Q: A tyrosine sits on a strand of my target, a DUF2541 family protein from Alphaproteobacteria, offering both a ring to pack against and a hydroxyl for hydrogen bonds.

The target is: MVPKSLVPAFLGFALGVAATAPAAAQQVDFLGSRMVADLSETDVIQADGAERYTAVRLCVAQRAVHFRDLDVFFANGGHQDSIVRLEIPAGDCTRWIDLRGGARNIDRIVMRYDTLVNMGVQAEVSAYGRR

The starting nanobody is: QVQLVESGGGLVQAGGSLRLSCAASGYNFSLYIMGWYRQAPGKERELVAGIEPPGSTKYYADSVKGRFTISRDNAKNTVYLQMNSLKPEDTAVYYCAARSILDLDLAYWGQGTQVTVSS

Predicted starting complex, target first:
């Protein structure tokens, strides 16, 4: 038997502050993008370093990209080398890649990859940060 | 929940233009990759154009490149597809779709709007 508790009356009597939860609307920021040229092996996405992030994700447009390696350089001079051998189809993204050490300011993301580009349309890689 | 409402479809003569709109409501529009898909009778649904937040990265199917332009207005939570130089083979139901950057398995679809291009 679940009684109709007086919980609403109990809480309502306290006249507590109606705290609105903080808006979590902006949990993901765009960090930058690069067009992947034919035969290109390395590209760099420069971030502005203004916010701290707990993880990054790369999304691929136009053509598939084969990632060999992803290196995230932090504003304090450190870096994190993520060993990824991932083929990401156009319209898809990597998993969230957690950054070590909690929330970090990002200086740049260095991507190493195999050339998969045909002669029509170049791939585009976009980076996002999760706060 | 994200809700997507398409508008702007109709009948148009070949060579003409239409502008499709997709109004999104719900949580944070800026967390979504927005896209237009189309499906002609008896064919599979295909991606026509896509746009990633905040709006600089765009994708077009080869069949529409140079004729269609996708754009987004983040203040209005709306994505547009400007369709120029329309051909009869562009005849289809056009669907707006949203895919979450936070969770790529989370996707939403509109009900679709009919575009018919007469020769």
């Amino acid at each position: 038997m679940v009684p109709k508790s007086l919980v609403p009356a109990f809480l309502g009597f306290a006249l507590g502050v109606a705290a609105t939860a903080p808006a979590a609307a902006q949990q993901v920021d765009f960090l930058g993008s690069r067009m992947v040229a034919d035969l290109s092996e390395t590209d760099v996405i420069q971030a502005d370093g203004a916010e701290r992030y707990t993880a990054v994700r790369l999304c691929v447009a136009q053509r598939a990209v084969h990632f060999r390696d992803l290196d995230v350089f932090f504003a304090n001079g450190g870096h994190q080398d993520s060993i990824v051998r991932l083929e990401i189809p156009a319209g898809d993204c990597t998993r969230w890649i957690d950054l070590r050490g909690g929330a970090r300011n990002i200086d740049r993301i260095v991507m190493r990859y195999d050339t998969l580009v045909n002669m029509g349309v170049q791939a585009e890689v976009s980076a996002y940060g999760r706060r | 929940q994200v809700q997507l409402v398409e508008s702007g479809g109709g009948l148009v003569q070949a060579g003409g233009s239409l502008r499709l709109s997709c109004a999104a409501s719900g949580y944070n529009f800026s967390l979504y990759i927005m896209g237009w898909y189309r499906q002609a009778p008896g064919k599979e649904r295909e991606l026509v154009a896509g746009i990633e937040p905040p709006g600089s990265t765009k994708y077009y199917a080869d069949s529409v490149k140079g004729r269609f332009t996708i754009s987004r207005d983040n203040a209005k939570n709306t994505v547009y597809l400007q369709m120029n130089s329309l051909k009869p083979e562009d005849t289809a139901v056009y669907y707006c779709a949203a895919r979450s950057i936070l969770d790529l398995d989370l996707a939403y679809w509109g009900q679709g709007t009919q575009v018919t291009v007469s020769s």

How do they meet?

A: That tyrosine is Tyr128, numbering sequentially along each chain. The binder's CDR2 lies against it, while CDR3 reaches target Val28, Arg57 and Asp92. All structures and binding changes here are predictions, not measurements.

Q: The first trial pairs S30V with E52L. Binder Ser30 has no steady contact, and Glu52 hydrogen-bonds to target Ser126 and Tyr128. Is the variant worse at binding than the start?

A: No, it is predicted to be better, and becomes the working design. Val30 makes no steady contact either, while Leu52 only grazes target Cys59, Ser126 and Tyr128. Removing a partly buried charge may outweigh the lost hydrogen bonds, but neither mutation is tested alone.

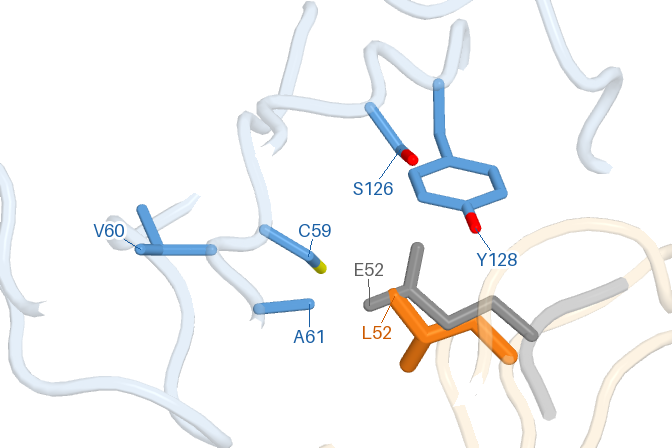
E52L near target Cys59, Ser126 and Tyr128, with the old side chain gray, the new one orange and target residues blue. The close-ups each come from a single predicted structure, whose polar contacts are dashed; some don't hold up in repeat predictions, and the text doesn't count them.

Q: Binder Lys58, in CDR2, hydrogen-bonds through its backbone to target Gln62. Where does K58T land relative to the working design?

A: Above it in predicted binding, so it is kept. Thr58 retains that bond, the pose shifts, and binder Thr57 loses its bond to target Ser126. The contacts don't explain the gain.

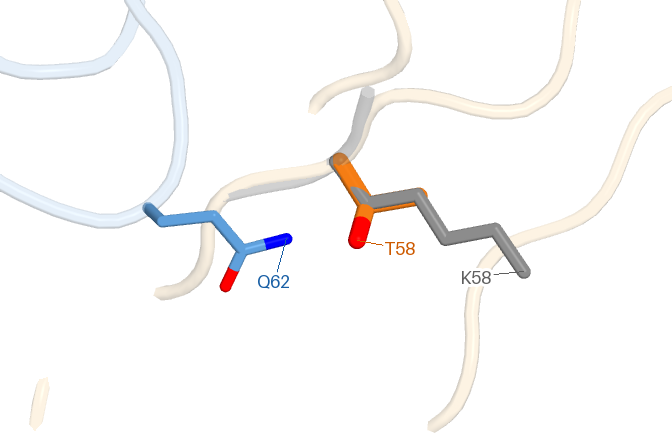
K58T beside target Gln62, with the old binder laid onto the new pose.

Q: Binder Pro54, also in CDR2, rests against target Phe30. Is P54L tolerated without loss of affinity?

A: Yes, predicted affinity even improves, and it carries forward. Leu54 packs against target Val28, Asp29 and Tyr128, probably helped by its longer reach. As the pose shifts, binder Thr57 regains target Ser126, Asp62 forms a salt bridge with target Arg63, and Leu102 meets target Gln27. Binder Leu31 and Ile101 let go of target Val28 and Trp96, respectively.

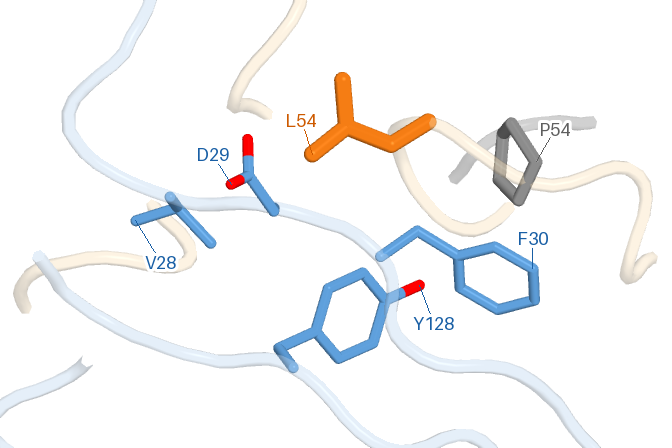
P54L with target Val28, Asp29, Phe30 and Tyr128.

Q: I only have budget for variants that improve binding. Does I33L with L54V qualify? Binder Ile33, in CDR1, brushes target Cys93, and Leu54 has the contacts just described.

A: It doesn't; predicted binding goes down. Leu33 only skims target Gly91 and Cys93, Val54 falls back on target Phe30, and binder Thr57 loses target Ser126. Valine may be too short, though I33L could contribute.

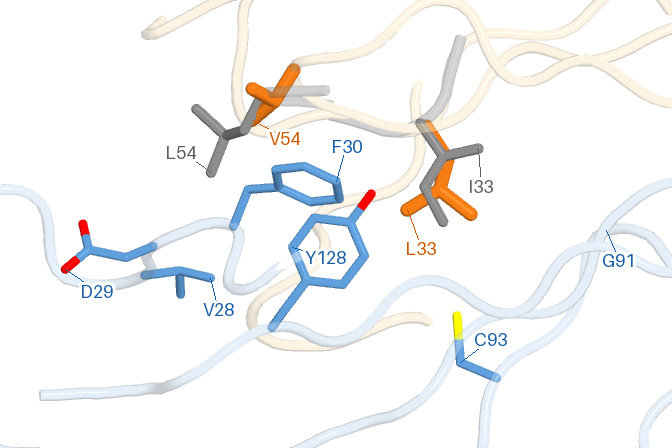
L54V and I33L with target Val28, Asp29, Phe30, Gly91, Cys93 and Tyr128.

Q: Take L54T with R99K. Binder Leu54 covers the patch by target Val28, while Arg99, in CDR3, bonds to target Gly91's backbone and forms a salt bridge with target Asp92. Is this variant worse?

A: Yes, far worse in the prediction. Thr54 touches target Phe30 and hydrogen-bonds to Glu124, but Lys99 holds nothing steadily. The pose moves, separating binder Pro53 from target Tyr128 and binder Leu52 from target Cys59. Lysine keeps the charge but lacks arginine's branched array of hydrogen-bond donors, which may matter, although either mutation could be responsible.

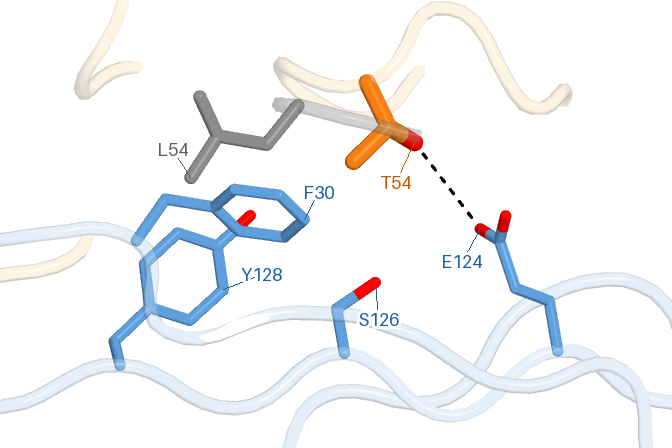
L54T with target Phe30, Glu124, Ser126 and Tyr128, the old binder laid onto the new pose.

Q: Binder Pro53 packs against target Tyr128 and hydrogen-bonds to it through the backbone. Where does P53S land?

A: Far below the working design, as modelled. Ser53 hydrogen-bonds to the tyrosine but no longer packs against it, and in the shifted pose binder Leu54 loses target Val28, Asp29 and Tyr128. Proline's rigid ring probably both covers the tyrosine and positions its neighbour.

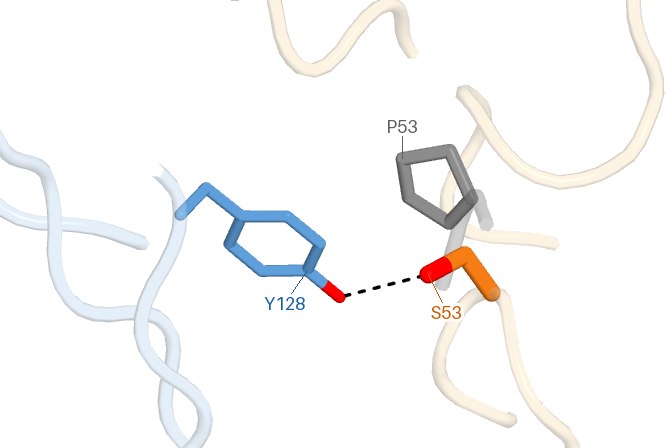
P53S beside target Tyr128.

Q: Binder Leu102, in CDR3, lies against target Gln27, Val28 and Arg130, with a backbone hydrogen bond to Trp96. Is L102P tolerated?

A: No, predicted affinity falls sharply, and no reliable pose emerges. Proline has less reach, restricts the backbone and lacks an amide hydrogen, any of which could disrupt this contact.

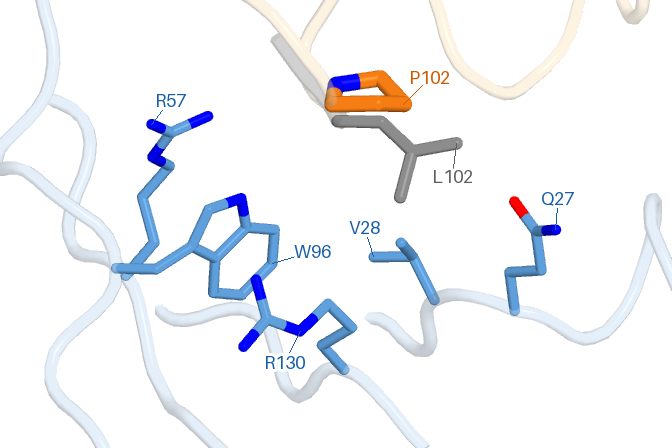
L102P laid onto the earlier design's pose, with target Gln27, Val28, Arg57, Trp96 and Arg130.

Q: Binder Leu52 now packs against target Cys59, and Leu104, in CDR3, against target Arg57 and Cys93. Does L52V with L104V earn a place in my budget?

A: It doesn't; predicted binding drops steeply, with no trustworthy placement of the binder. Shortening both leucines may leave gaps, but their separate effects are unknown.

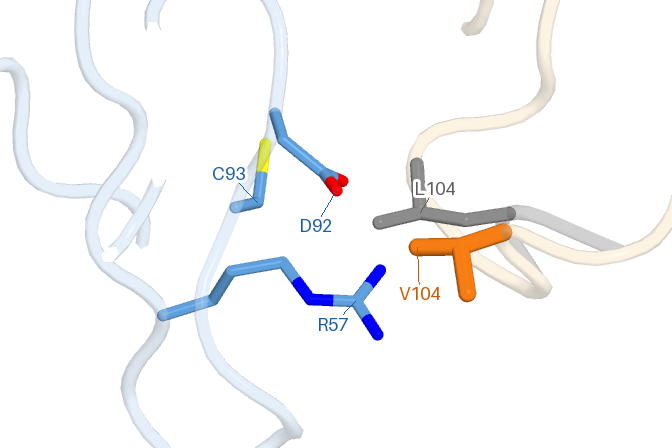
L104V laid onto the earlier design's pose, with target Arg57, Asp92 and Cys93.

Q: Binder Ser100, in CDR3, only grazes target Arg57. Does S100Y bind worse than the working design?

A: Yes, it is predicted to be much worse, and its pose is uncertain. A bulky ring may crowd the interface or reshape the loop between binder Arg99 and Ile101.

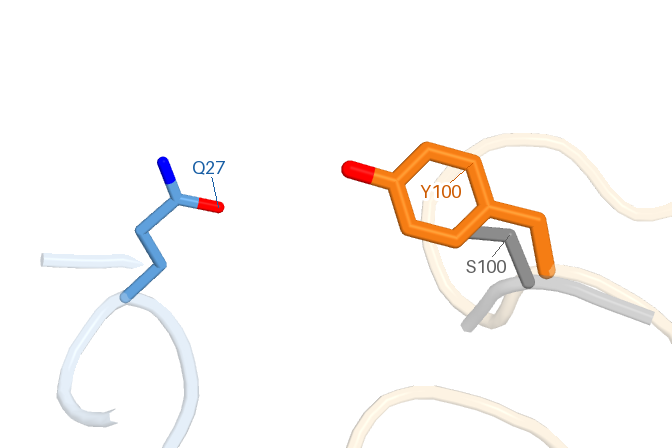
S100Y laid onto the earlier design's pose, near target Gln27.

Q: Consider N28T with T57S. Binder Asn28, in CDR1, has no steady contact; Thr57 hydrogen-bonds to target Glu124 and Ser126 and packs against Glu124. Where does the pair land?

A: Above the working design in predicted binding, so both are kept. Thr28 makes no steady contact, and Ser57 preserves both hydrogen bonds. Binder Thr58 gains a backbone-to-backbone bond with target Gln62, and binder Tyr59 meets target Ala90. Dropping a methyl group may let CDR2 settle closer, though N28T could share the credit.

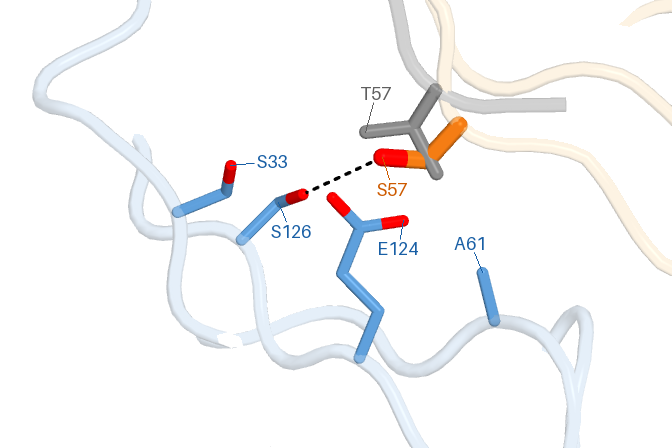
T57S with target Ser33, Ala61, Glu124 and Ser126.

Q: Binder Leu52 still rests on target Cys59. Is L52M tolerated without loss of affinity?

A: No, the prediction is that affinity is lost. Met52 touches target Cys59 and Gly91, and binder Ile101 adds packing against target Arg57. The extra contacts don't explain the decline; immobilizing the more flexible methionine may cost more than they return.

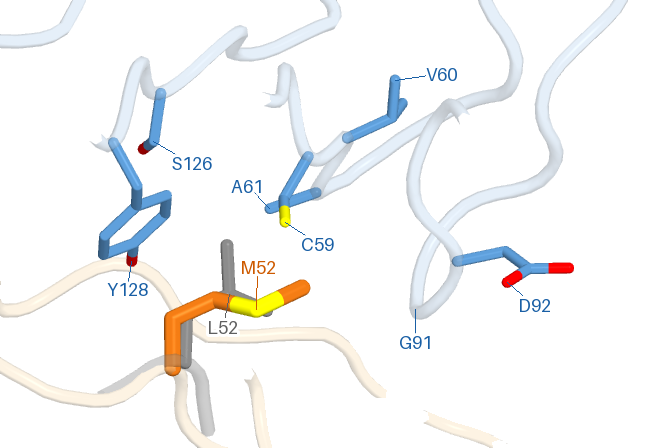
L52M with target Cys59, Val60, Ala61, Gly91, Asp92, Ser126 and Tyr128.

Q: Binder Ala107, in CDR3, has no steady target contact. Does A107I qualify as an improvement?

A: It doesn't; predicted binding is about flat, so alanine stays. Ile107 makes no steady contact either, so its extra nonpolar surface apparently goes unused.

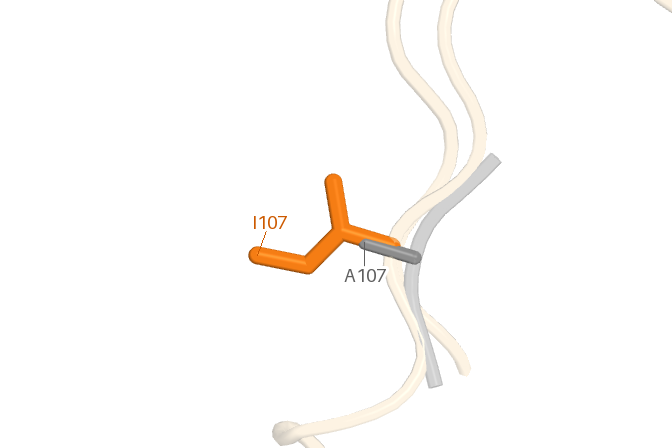
A107I, with no target residue close enough to be drawn.

Q: Take R99G with L102I. Binder Arg99 holds target Gly91 and Asp92, while Leu102 contacts target Gln27, Val28, Trp96 and Arg130. Is this variant worse?

A: Yes, the computed loss is large. Gly99 has no steady contact, and Ile102 keeps only Val28 and the backbone bond to Trp96. The pose shifts, undoing the recent gains at binder Thr58 and Tyr59. Losing the salt bridge is a plausible cause, but so is the reduced packing.

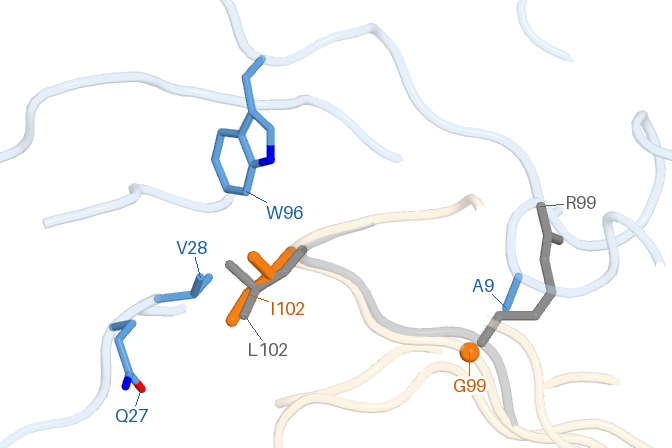
L102I and R99G with target Ala9, Gln27, Val28 and Trp96, the old binder laid onto the new pose.

Q: Binder Tyr27, in CDR1, has no steady target contact. Where does Y27M land?

A: Roughly on par in the prediction, so tyrosine stays. Met27 also makes no steady contact, which probably explains the indifference.

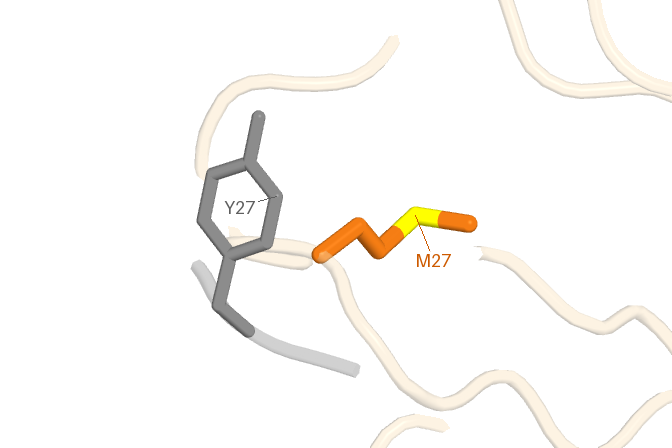
Y27M, with no target residue close enough to be drawn.

Q: Binder Leu52 sits on target Cys59, and Leu54 now spans target Val28, Asp29, Phe30 and Tyr128. Is L52K with L54N tolerated?

A: No, predicted affinity falls heavily, and the binder finds no convincing pose. Putting a charge and an amide against largely nonpolar surfaces is probably costly, though their effects can't be separated.

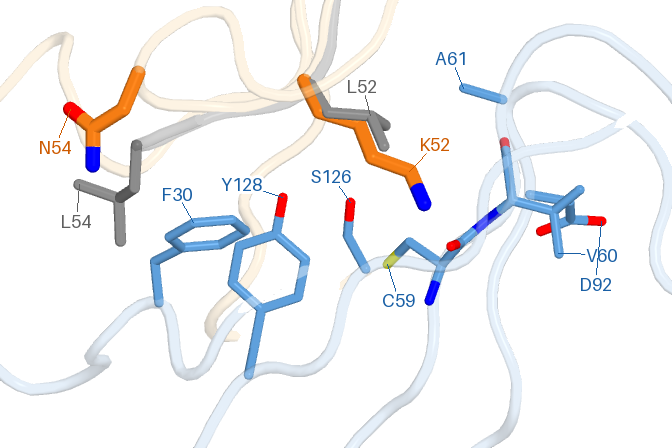
L52K and L54N laid onto the earlier design's pose, with target Phe30, Cys59, Val60, Ala61, Asp92, Ser126 and Tyr128.

Q: Which design is best overall?

A: The one carrying N28T, S30V, E52L, P54L, T57S and K58T. It is predicted to bind far better than the start, with a confidently modelled interface.

Its sequence is: QVQLVESGGGLVQAGGSLRLSCAASGYTFVLYIMGWYRQAPGKERELVAGILPLGSSTYYADSVKGRFTISRDNAKNTVYLQMNSLKPEDTAVYYCAARSILDLDLAYWGQGTQVTVSS

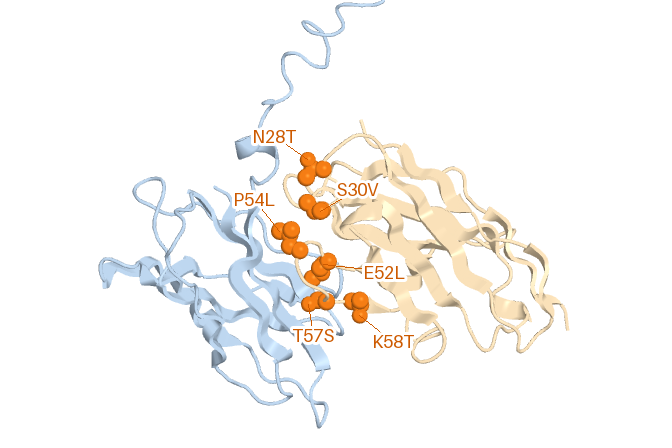
The whole final complex, with the target pale blue, the binder pale orange and side chains that differ from the start as orange spheres.

Q: What does this target want from a binder?

A: In CDR2, the predictions favor leucine at 52 against target Cys59, proline at 53 on target Tyr128, and leucine at 54 across target Val28 to Phe30. They also favor a small hydroxyl at 57 for target Glu124 and Ser126, and threonine over lysine at 58, whose backbone holds target Gln62.

In CDR3, they favor keeping arginine at 99 for target Gly91 and Asp92, and nonpolar Ile101, Leu102 and Leu104 around target Val28, Arg57 and Cys93. The evidence for 99 and 104 comes from paired mutations, and 101 is never varied.

The mutations at binder 27 and 107 make little predicted difference. The predictions argue against serine at 53, tyrosine at 100, proline at 102 and methionine at 52 and, less certainly, against shorter or polar replacements for the interface leucines.